# Nanobody variants against the N,N'-diacetylchitobiose-specific phosphotransferase enzyme IIA component

Target sequence: MEDLETIIMELLVNAGSARSSALTALQLARKGDFAAAEQAMAESHEFVKHAHKIQTQLIGLDEGSGKLPVNLITVHSQDHLMNAMVIQDLATDMIELYRRIPQ

Starting nanobody (VHH) sequence: EVQLLESGGGLVQPGGSLRLSCAASGFVFSLFPMYWVRQAPGKGPEWVSTIMENPDFTYYADSVKGRFTISRDNSKNTLYLQMNSLRAEDTAVYYCAKAGLDPSGTIKEYRGQGTLVTVSS

Predicted structure:
């Protein structure tokens, strides 16, 4: 099933999982487990990579035709991906701050 | 390690209802999106429904919209699927699932053992 419904679901799940893994990394860094925090951030980056592949599929489906419907679910799925990337950027800096705080 | 355990399946007549549950452990349940996938005999897996970490955001395959309701209780680490107005086409093994990475770093779907739902006269 390569329909739009499945593609959007996959984007949502991967974007949400990327955000979740970055937040998990922050929790681990707060506890001082920086090795586990780095692993969770690596997981977050893999989810974003997959979400970008899905986003490229969506762009390809819409190009030059207008065949791809624009609706709130489609826009919302893109918002989740953008939010995950912002959280990754912030989490990276916050983890570095935690490293510099005496444990 | 991620562990997911589905329950609540059974035999039901068309038009009936069932509520599926999924007990989750081994990860921070409240932070992760969760979803249901079903697999009918001789068919490939089919996405059914997704719930985001914020439970107000839920999504459904067209085939189940209006009949199925996904929910979660983060205090109990439990995912639910309320299935109403069941049809013969809904007969499948139902799995709760999350995305994760396998040891090689490849994105993998983690799912439980599944619970069988049979809709038959």
């Amino acid at each position: 099933m390569e329909d739009l419904e499945t593609i959007i679901m996959e984007l949502l799940v991967n974007a949400g999982s990327a955000r979740s893994s970055a937040l998990t990394a922050l929790q681990l860094a707060r506890k001082g487990d920086f090795a586990a925090a780095e692993q969770a951030m690596a997981e977050s980056h893999e989810f974003v990579k997959h979400a970008h592949k899905i986003q490229t599929q969506l762009i390809g489906l819409d190009e030059g035709s207008g065949k791809l419907p624009v609706n709130l679910i489609t826009v919302h799925s893109q918002d989740h991906l953008m939010n995950a990337m912002v959280i990754q950027d912030l989490a990276t800096d916050m983890i570095e701050l935690y490293r510099r705080i005496p444990q | 390690e991620v562990q997911l355990l589905e329950s609540g399946g059974g035999l039901v007549q068309p038009g009936g209802s069932l509520r599926l549950s999924c007990a989750a452990s081994g990860f921070v349940f409240s932070l992760f999106p969760m979803y249901w996938v079903r697999q009918a005999p001789g068919k490939g897996p089919e996405w059914v429904s997704t719930i985001m970490e914020n439970p107000d955001f839920t999504y459904y395959a067209d085939s189940v919209k209006g009949r199925f309701t996904i929910s979660r209780d983060n205090s109990k680490n439990t995912l639910y699927l309320q299935m109403n107005s069941l049809r013969a086409e809904d007969t499948a093994v139902y799995y709760c699932a999350k995305a994760g990475l396998d040891p090689s770093g490849t994105i993998k779907e983690y799912r439980g053992q599944g619970t069988l739902v049979t809709v038959s006269s």

All structures and effects on binding described here were predicted by a model, not measured in a laboratory.

## CDR2 and the target's His76 and His80

The first variant carried F57E in CDR2 (numbered sequentially along the chain) and was a better predicted binder than the starting design. The binder's Phe57 had rested against the target's His76. Glu57 kept that contact and added hydrogen bonds to the target's His76 and His80, while the binder's Tyr59 stopped packing against His76. A carboxylate can accept hydrogen bonds from histidine side chains, which probably made it a better partner than a phenyl ring. This variant became the parent sequence, the base for subsequent edits.

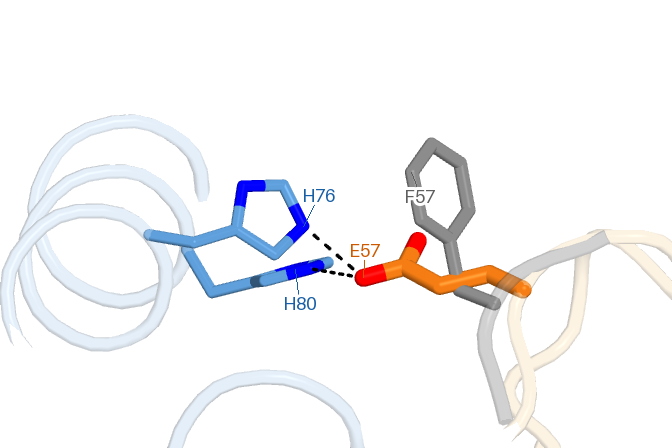
F57E beside the target's His76 and His80, with the old side chain in gray, the new one in orange and target residues in blue. In every panel, a dashed line is a polar contact in that particular model; a bond that most other predictions lack is treated as absent in the text.

## The loops along the target's helices

G100D, in CDR3, scored below the parent sequence and was dropped. The binder's Gly100 only grazed the target's Phe47, and Asp100 did the same, so the contacts did not explain the loss. The loop may have needed glycine's backbone freedom, or an added negative charge may have been unwelcome near the target's Glu43 and Glu46.

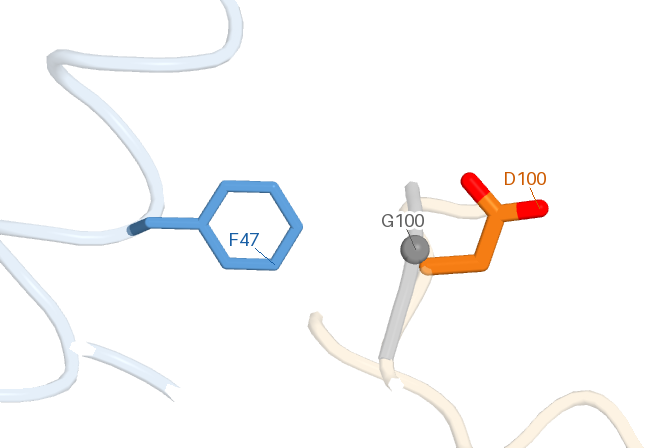
G100D and the target's Phe47.

Combining V28H and F32N in CDR1 with M52N in CDR2 gave a predicted loss. His28 settled against the target's Thr24, which Val28 had hardly reached. Asn32 exchanged the phenylalanine's packing on the target's Ser17 and Ser20 for a hydrogen bond to Ser20. Met52 had lain against the target's Leu12 and His80, but the shorter, polar Asn52 found no stable partner, and the binder's Ala99 also lost touch with the target's Phe47. Uncovering Leu12 was a plausible cost, although the edits were not tested separately. None was kept.

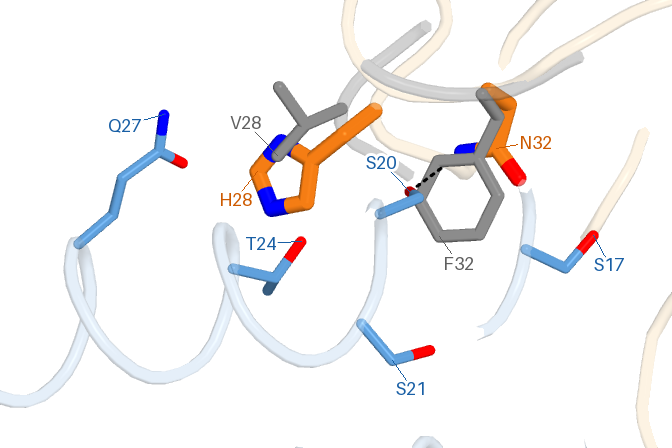
F32N and V28H with the target's Ser17, Ser20, Ser21, Thr24 and Gln27.

The pair L31N and E57F was predicted to destabilize the complex. In CDR1, Asn31 preserved the backbone hydrogen bond and packing with the target's Ser20, but gave up the leucine's hydrophobic contact with the target's Leu23. Returning to Phe57 removed the glutamate's hydrogen bonds to the target histidines, though the binder's Tyr59 again leaned on His76. Since this reversed a favorable edit, position 57 could have accounted for the loss alone. The parent sequence was retained.

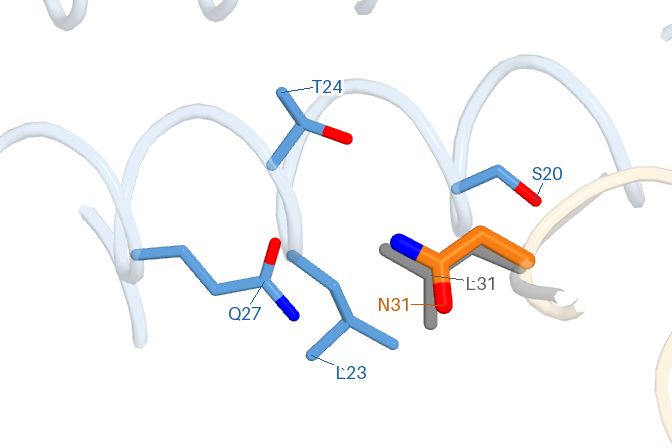
L31N near the target's Ser20, Leu23, Thr24 and Gln27.

A variant with P33Q in CDR1 and T50V and M52Y in CDR2 scored far below the parent sequence and was discarded. Beforehand, the binder's Pro33 sat on the target's Gly16, Thr50 brushed the target's Val13, and Met52 covered the target's Leu12 and His80. Afterwards the model could not place the nanobody reliably, so no new contacts could be read. A glycine lets a partner come very close to a helix, and glutamine may have been too long for that spot, but either other edit could have contributed.

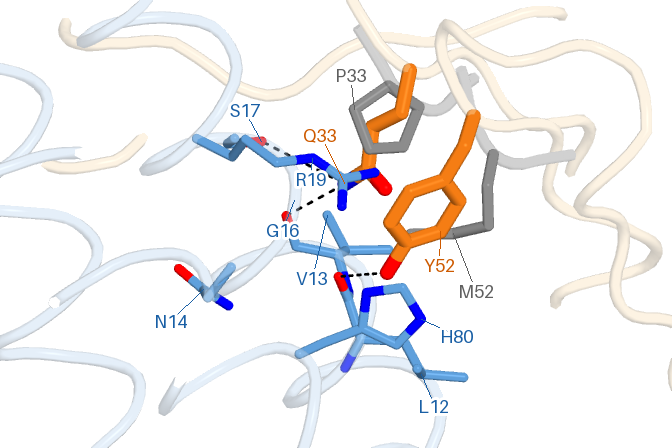
P33Q and M52Y with the target's Leu12, Val13, Gly16, His80 and nearby residues.

On its own, the CDR3 edit I107Q left predicted binding essentially unchanged. Ile107 had contacted the target's Phe47 and His50. Gln107 stayed on His50, let go of Phe47 and hydrogen-bonded to the target's Asn14, while the backbone of the binder's Gly105 gained a hydrogen bond to His50. The new polar contacts appeared to offset the lost hydrophobic one, and the edit was not carried forward.

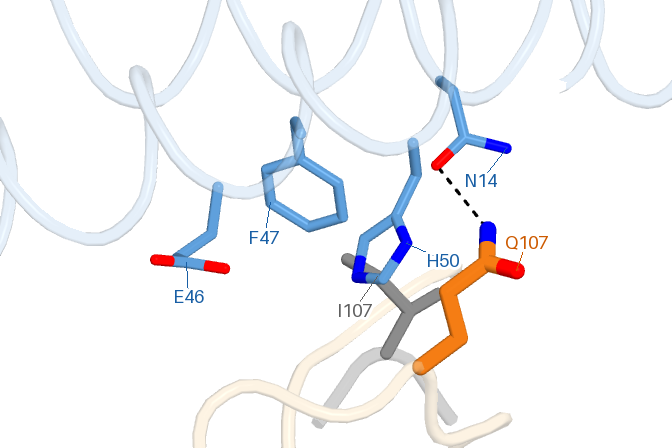
I107Q among the target's Asn14, Glu46, Phe47 and His50.

L31Y together with E57N made a poorer predicted binder. Tyr31 kept the leucine's contacts with the target's Ser20 and Leu23 and also reached Thr24. Asn57, shorter than glutamate and uncharged, lost the hydrogen bonds to the target's His76 and His80 and scarcely met either ring. Because position 31 gave up no contact, position 57 was the likelier source of the loss. Both edits were set aside.

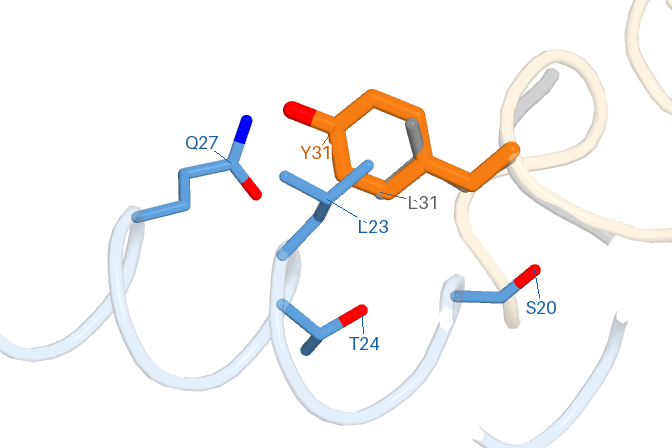
L31Y facing the target's Ser20, Leu23, Thr24 and Gln27.

M52F in CDR2 and L101V in CDR3 together brought a predicted gain. Phe52 occupied the methionine's place on the target's Leu12 and His80, where a rigid aromatic ring may have fitted more snugly. Val101 held the leucine's contacts with the target's Glu43 and Glu46 and added Phe47. Elsewhere, the binder's Thr50 came against the target's Met9, and its Tyr59 lost contact with the target's Ile73. The gain could not be assigned to either edit alone, and both entered the parent sequence.

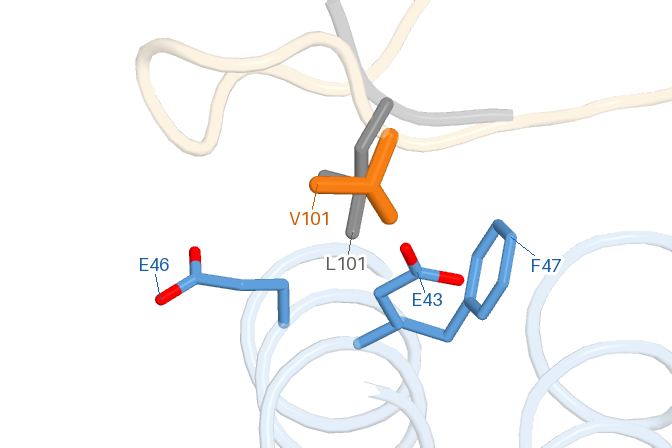
L101V alongside the target's Glu43, Glu46 and Phe47.

With P33K and G100F, the predicted loss was large. The binder's Pro33 had fitted against the target's Gly16, and its Gly100 had lain at the edge of the target's Phe47, but the variant yielded no trustworthy binding pose. Both edits put bulky side chains in place of residues that strongly influence backbone shape, so crowding or altered loops were possible causes. Neither edit was adopted.

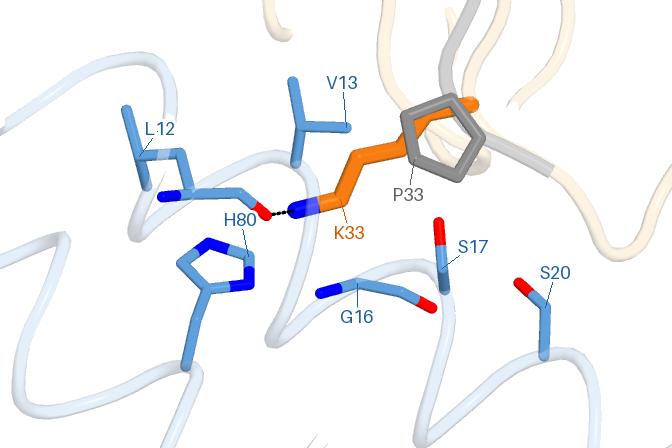
P33K with the target's Leu12, Val13, Gly16, Ser17, Ser20 and His80.

The CDR2 edit Y59H scored about level with the parent sequence. Tyr59 had spanned the target's Met9 and Leu12, whereas the smaller His59 touched only Met9. A ring on Met9 seemed sufficient here, perhaps because the binder's Phe52 also covered Leu12. The parent sequence kept its tyrosine.

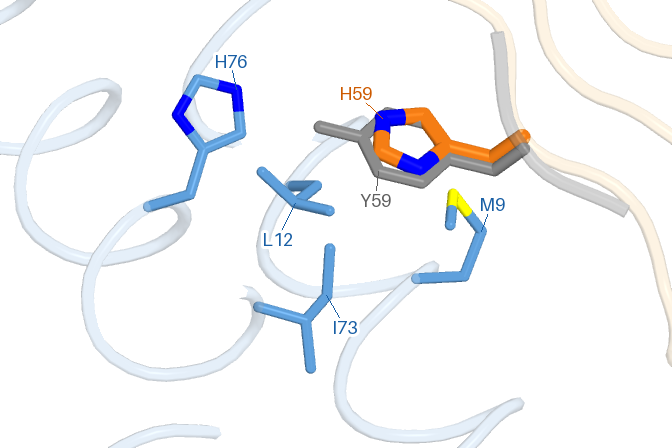
Y59H next to the target's Met9, Leu12, Ile73 and His76.

## CDR1 at the target's Ser20 and CDR3 at its Phe47

F32Q, D56S and I107V, one edit in each CDR, were jointly predicted to stabilize the complex. Phe32 had simply lain over the target's Ser17 and Ser20, while Gln32 hydrogen-bonded to both, a natural pairing of an amide with small polar residues. Position 56 had no lasting target contact before or after. Val107 stayed on the target's Phe47 and His50 but no longer reached Glu46, which Ile107 had touched in the parent sequence.

The binder's Val28 and Tyr59 also gained contacts with the target's Thr24 and Ile73 respectively, and its framework residue Asp62 lost a backbone hydrogen bond to the target's Glu5. Gln32 offered the most visible explanation for the gain, though its effect was never isolated. All three edits passed into the parent sequence.

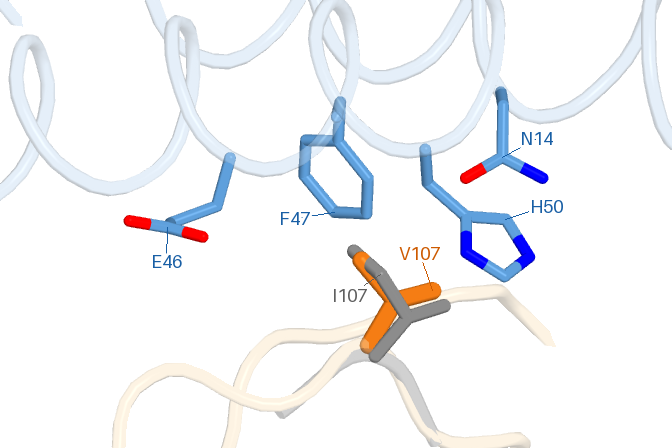
I107V and the target's Asn14, Glu46, Phe47 and His50.

The single edit V107R produced a poorer predicted binder. Arg107 retained the valine's contacts with the target's Phe47 and His50, formed a salt bridge with its Glu10, hydrogen-bonded to Asn14 and His50, and lay along Asn14. These richer contacts did not account for the outcome. Possibly, stripping water from a long, charged side chain and holding it still cost more than the new bonds returned. Val107 stayed.

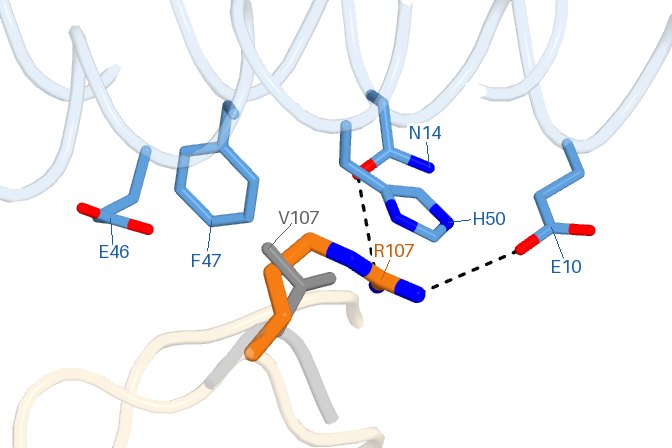
V107R among the target's Glu10, Asn14, Glu46, Phe47 and His50.

A variant combining L31V and Y35F in CDR1 with G100R in CDR3 scored below the parent sequence and was not kept. Val31 still touched the target's Ser20 and Leu23 but lacked the backbone hydrogen bond to Ser20. Phe35 made only glancing contact with the target's Val13, on which Tyr35 had rested. Arg100 merely skimmed the target's Glu43 and Phe47 without forming a salt bridge, little more than glycine had done. The binder's Val28 picked up the target's Gln27, but the looser fit at positions 31 and 35, or the loss of glycine, may have outweighed that.

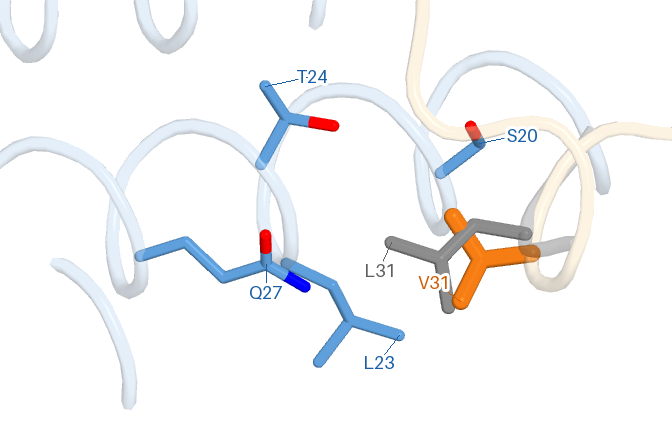
L31V beside the target's Ser20, Leu23, Thr24 and Gln27.

Q32Y, E57F and V107I were predicted to destabilize the complex greatly. Tyr32 replaced the glutamine's hydrogen bonds to the target's Ser17 and Ser20 with packing on Ser20 and a hydrogen bond to Ser21. Phe57 lost the bonds to the target histidines and this time held no steady contact at all, while Ile107 added the target's Glu46 to the valine's contacts. The binder's Val28, Leu31 and Glu53 stopped packing against the target's Thr24, Ser20 and Arg19 respectively, although its Asp62 regained the backbone bond to Glu5. Large rings at both polar sites may have disturbed the seating of CDR1 and CDR2 together. The parent sequence stood.

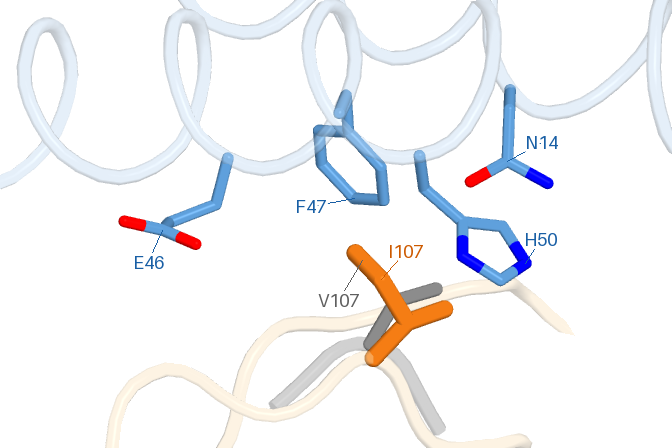
V107I with the target's Asn14, Glu46, Phe47 and His50.

The combination of L31F, Q32M and Y59T led to a predicted loss. Phe31 extended the leucine's packing to the target's Thr24 but lost the backbone hydrogen bond to Ser20. Met32 touched the target's Ser17 without the glutamine's hydrogen bonds. Thr59 kept neither the tyrosine's packing on the target's Met9, Leu12 and Ile73 nor its hydrogen bond to His76. The binder's Val28 and Thr50 also came away from the target's Thr24 and Met9. Each edit removed an interaction, so the cost may have been shared, and none was retained.

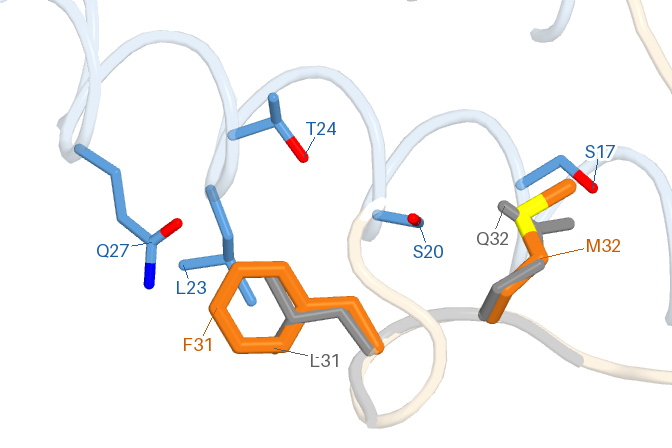
L31F and Q32M facing the target's Ser17, Ser20, Leu23, Thr24 and Gln27.

Pairing L31N with V107A gave a poorer predicted binder than the parent sequence. Asn31 kept the backbone bond to the target's Ser20 and hydrogen-bonded to Thr24, but no longer packed against Ser20 or Leu23. Ala107 stayed on the target's His50 and gained packing and a backbone hydrogen bond with Glu46, yet lost Phe47. Elsewhere, the binder's Trp47, Tyr59 and Asp62 gained interactions with the target's Thr6, His76 and Glu5 respectively, while its Val28 left Thr24 and its Gln32 lost the bonds to the serines. Reduced hydrophobic cover and a loosened CDR1 probably outweighed the additions, and the edits were dropped.

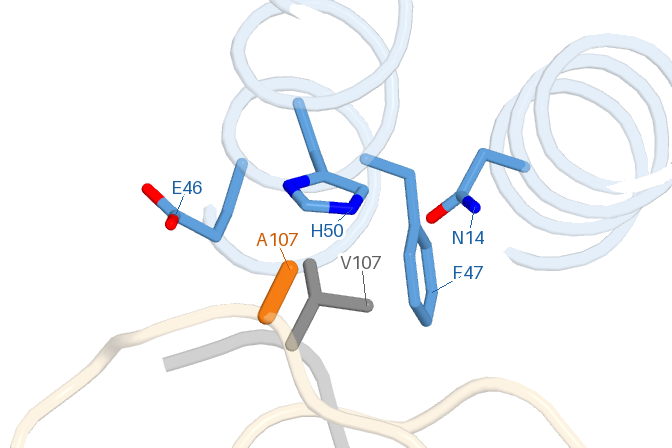
V107A near the target's Asn14, Glu46, Phe47 and His50.

## The interface as a whole

The best design carried F32Q, M52F, D56S, F57E, L101V and I107V. It was a far better predicted binder than the starting nanobody, and its interface was modelled with confidence.

Best sequence: EVQLLESGGGLVQPGGSLRLSCAASGFVFSLQPMYWVRQAPGKGPEWVSTIFENPSETYYADSVKGRFTISRDNSKNTLYLQMNSLRAEDTAVYYCAKAGVDPSGTVKEYRGQGTLVTVSS

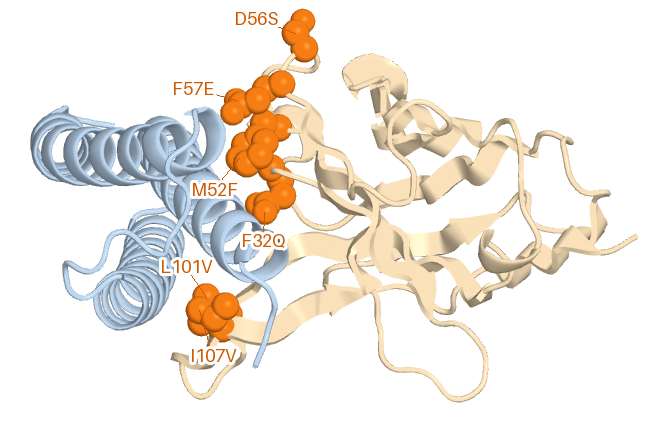
The whole final complex, with the target in pale blue, the binder in pale orange and side chains that differ from the start as orange spheres.

The predictions favored hydrogen-bonding side chains at the target's polar sites. The clearest case was binder Glu57 against target His76 and His80, which was supported by a single edit. Binder Gln32 against target Ser17 and Ser20 fitted the same pattern, though only in combined edits. The salt bridge from binder Glu53 to target Arg19 was present at the start and the end but was never tested directly.

Around these sites, the preferred design used hydrophobic or aromatic binder residues: Leu31 on target Leu23, Tyr35 on target Val13, Phe52 on target Leu12 and His80, and the unedited framework Trp47 on target Met9. A ring also suited binder position 59, where histidine did about as well as tyrosine. In CDR3, the compact Ala99, Val101 and Val107 covered target Phe47, although glutamine had matched isoleucine at position 107.

The predictions argued against phenylalanine or asparagine at binder position 57 and arginine at 107. Every variant that replaced the binder's Leu31 or Gly100 scored below its parent sequence, and both that replaced Pro33 scored far below, though among these edits only G100D was tested alone. Overall, the model favored side chains matched in size and polarity to the target surface they faced, and extra contacts alone did not ensure a predicted gain.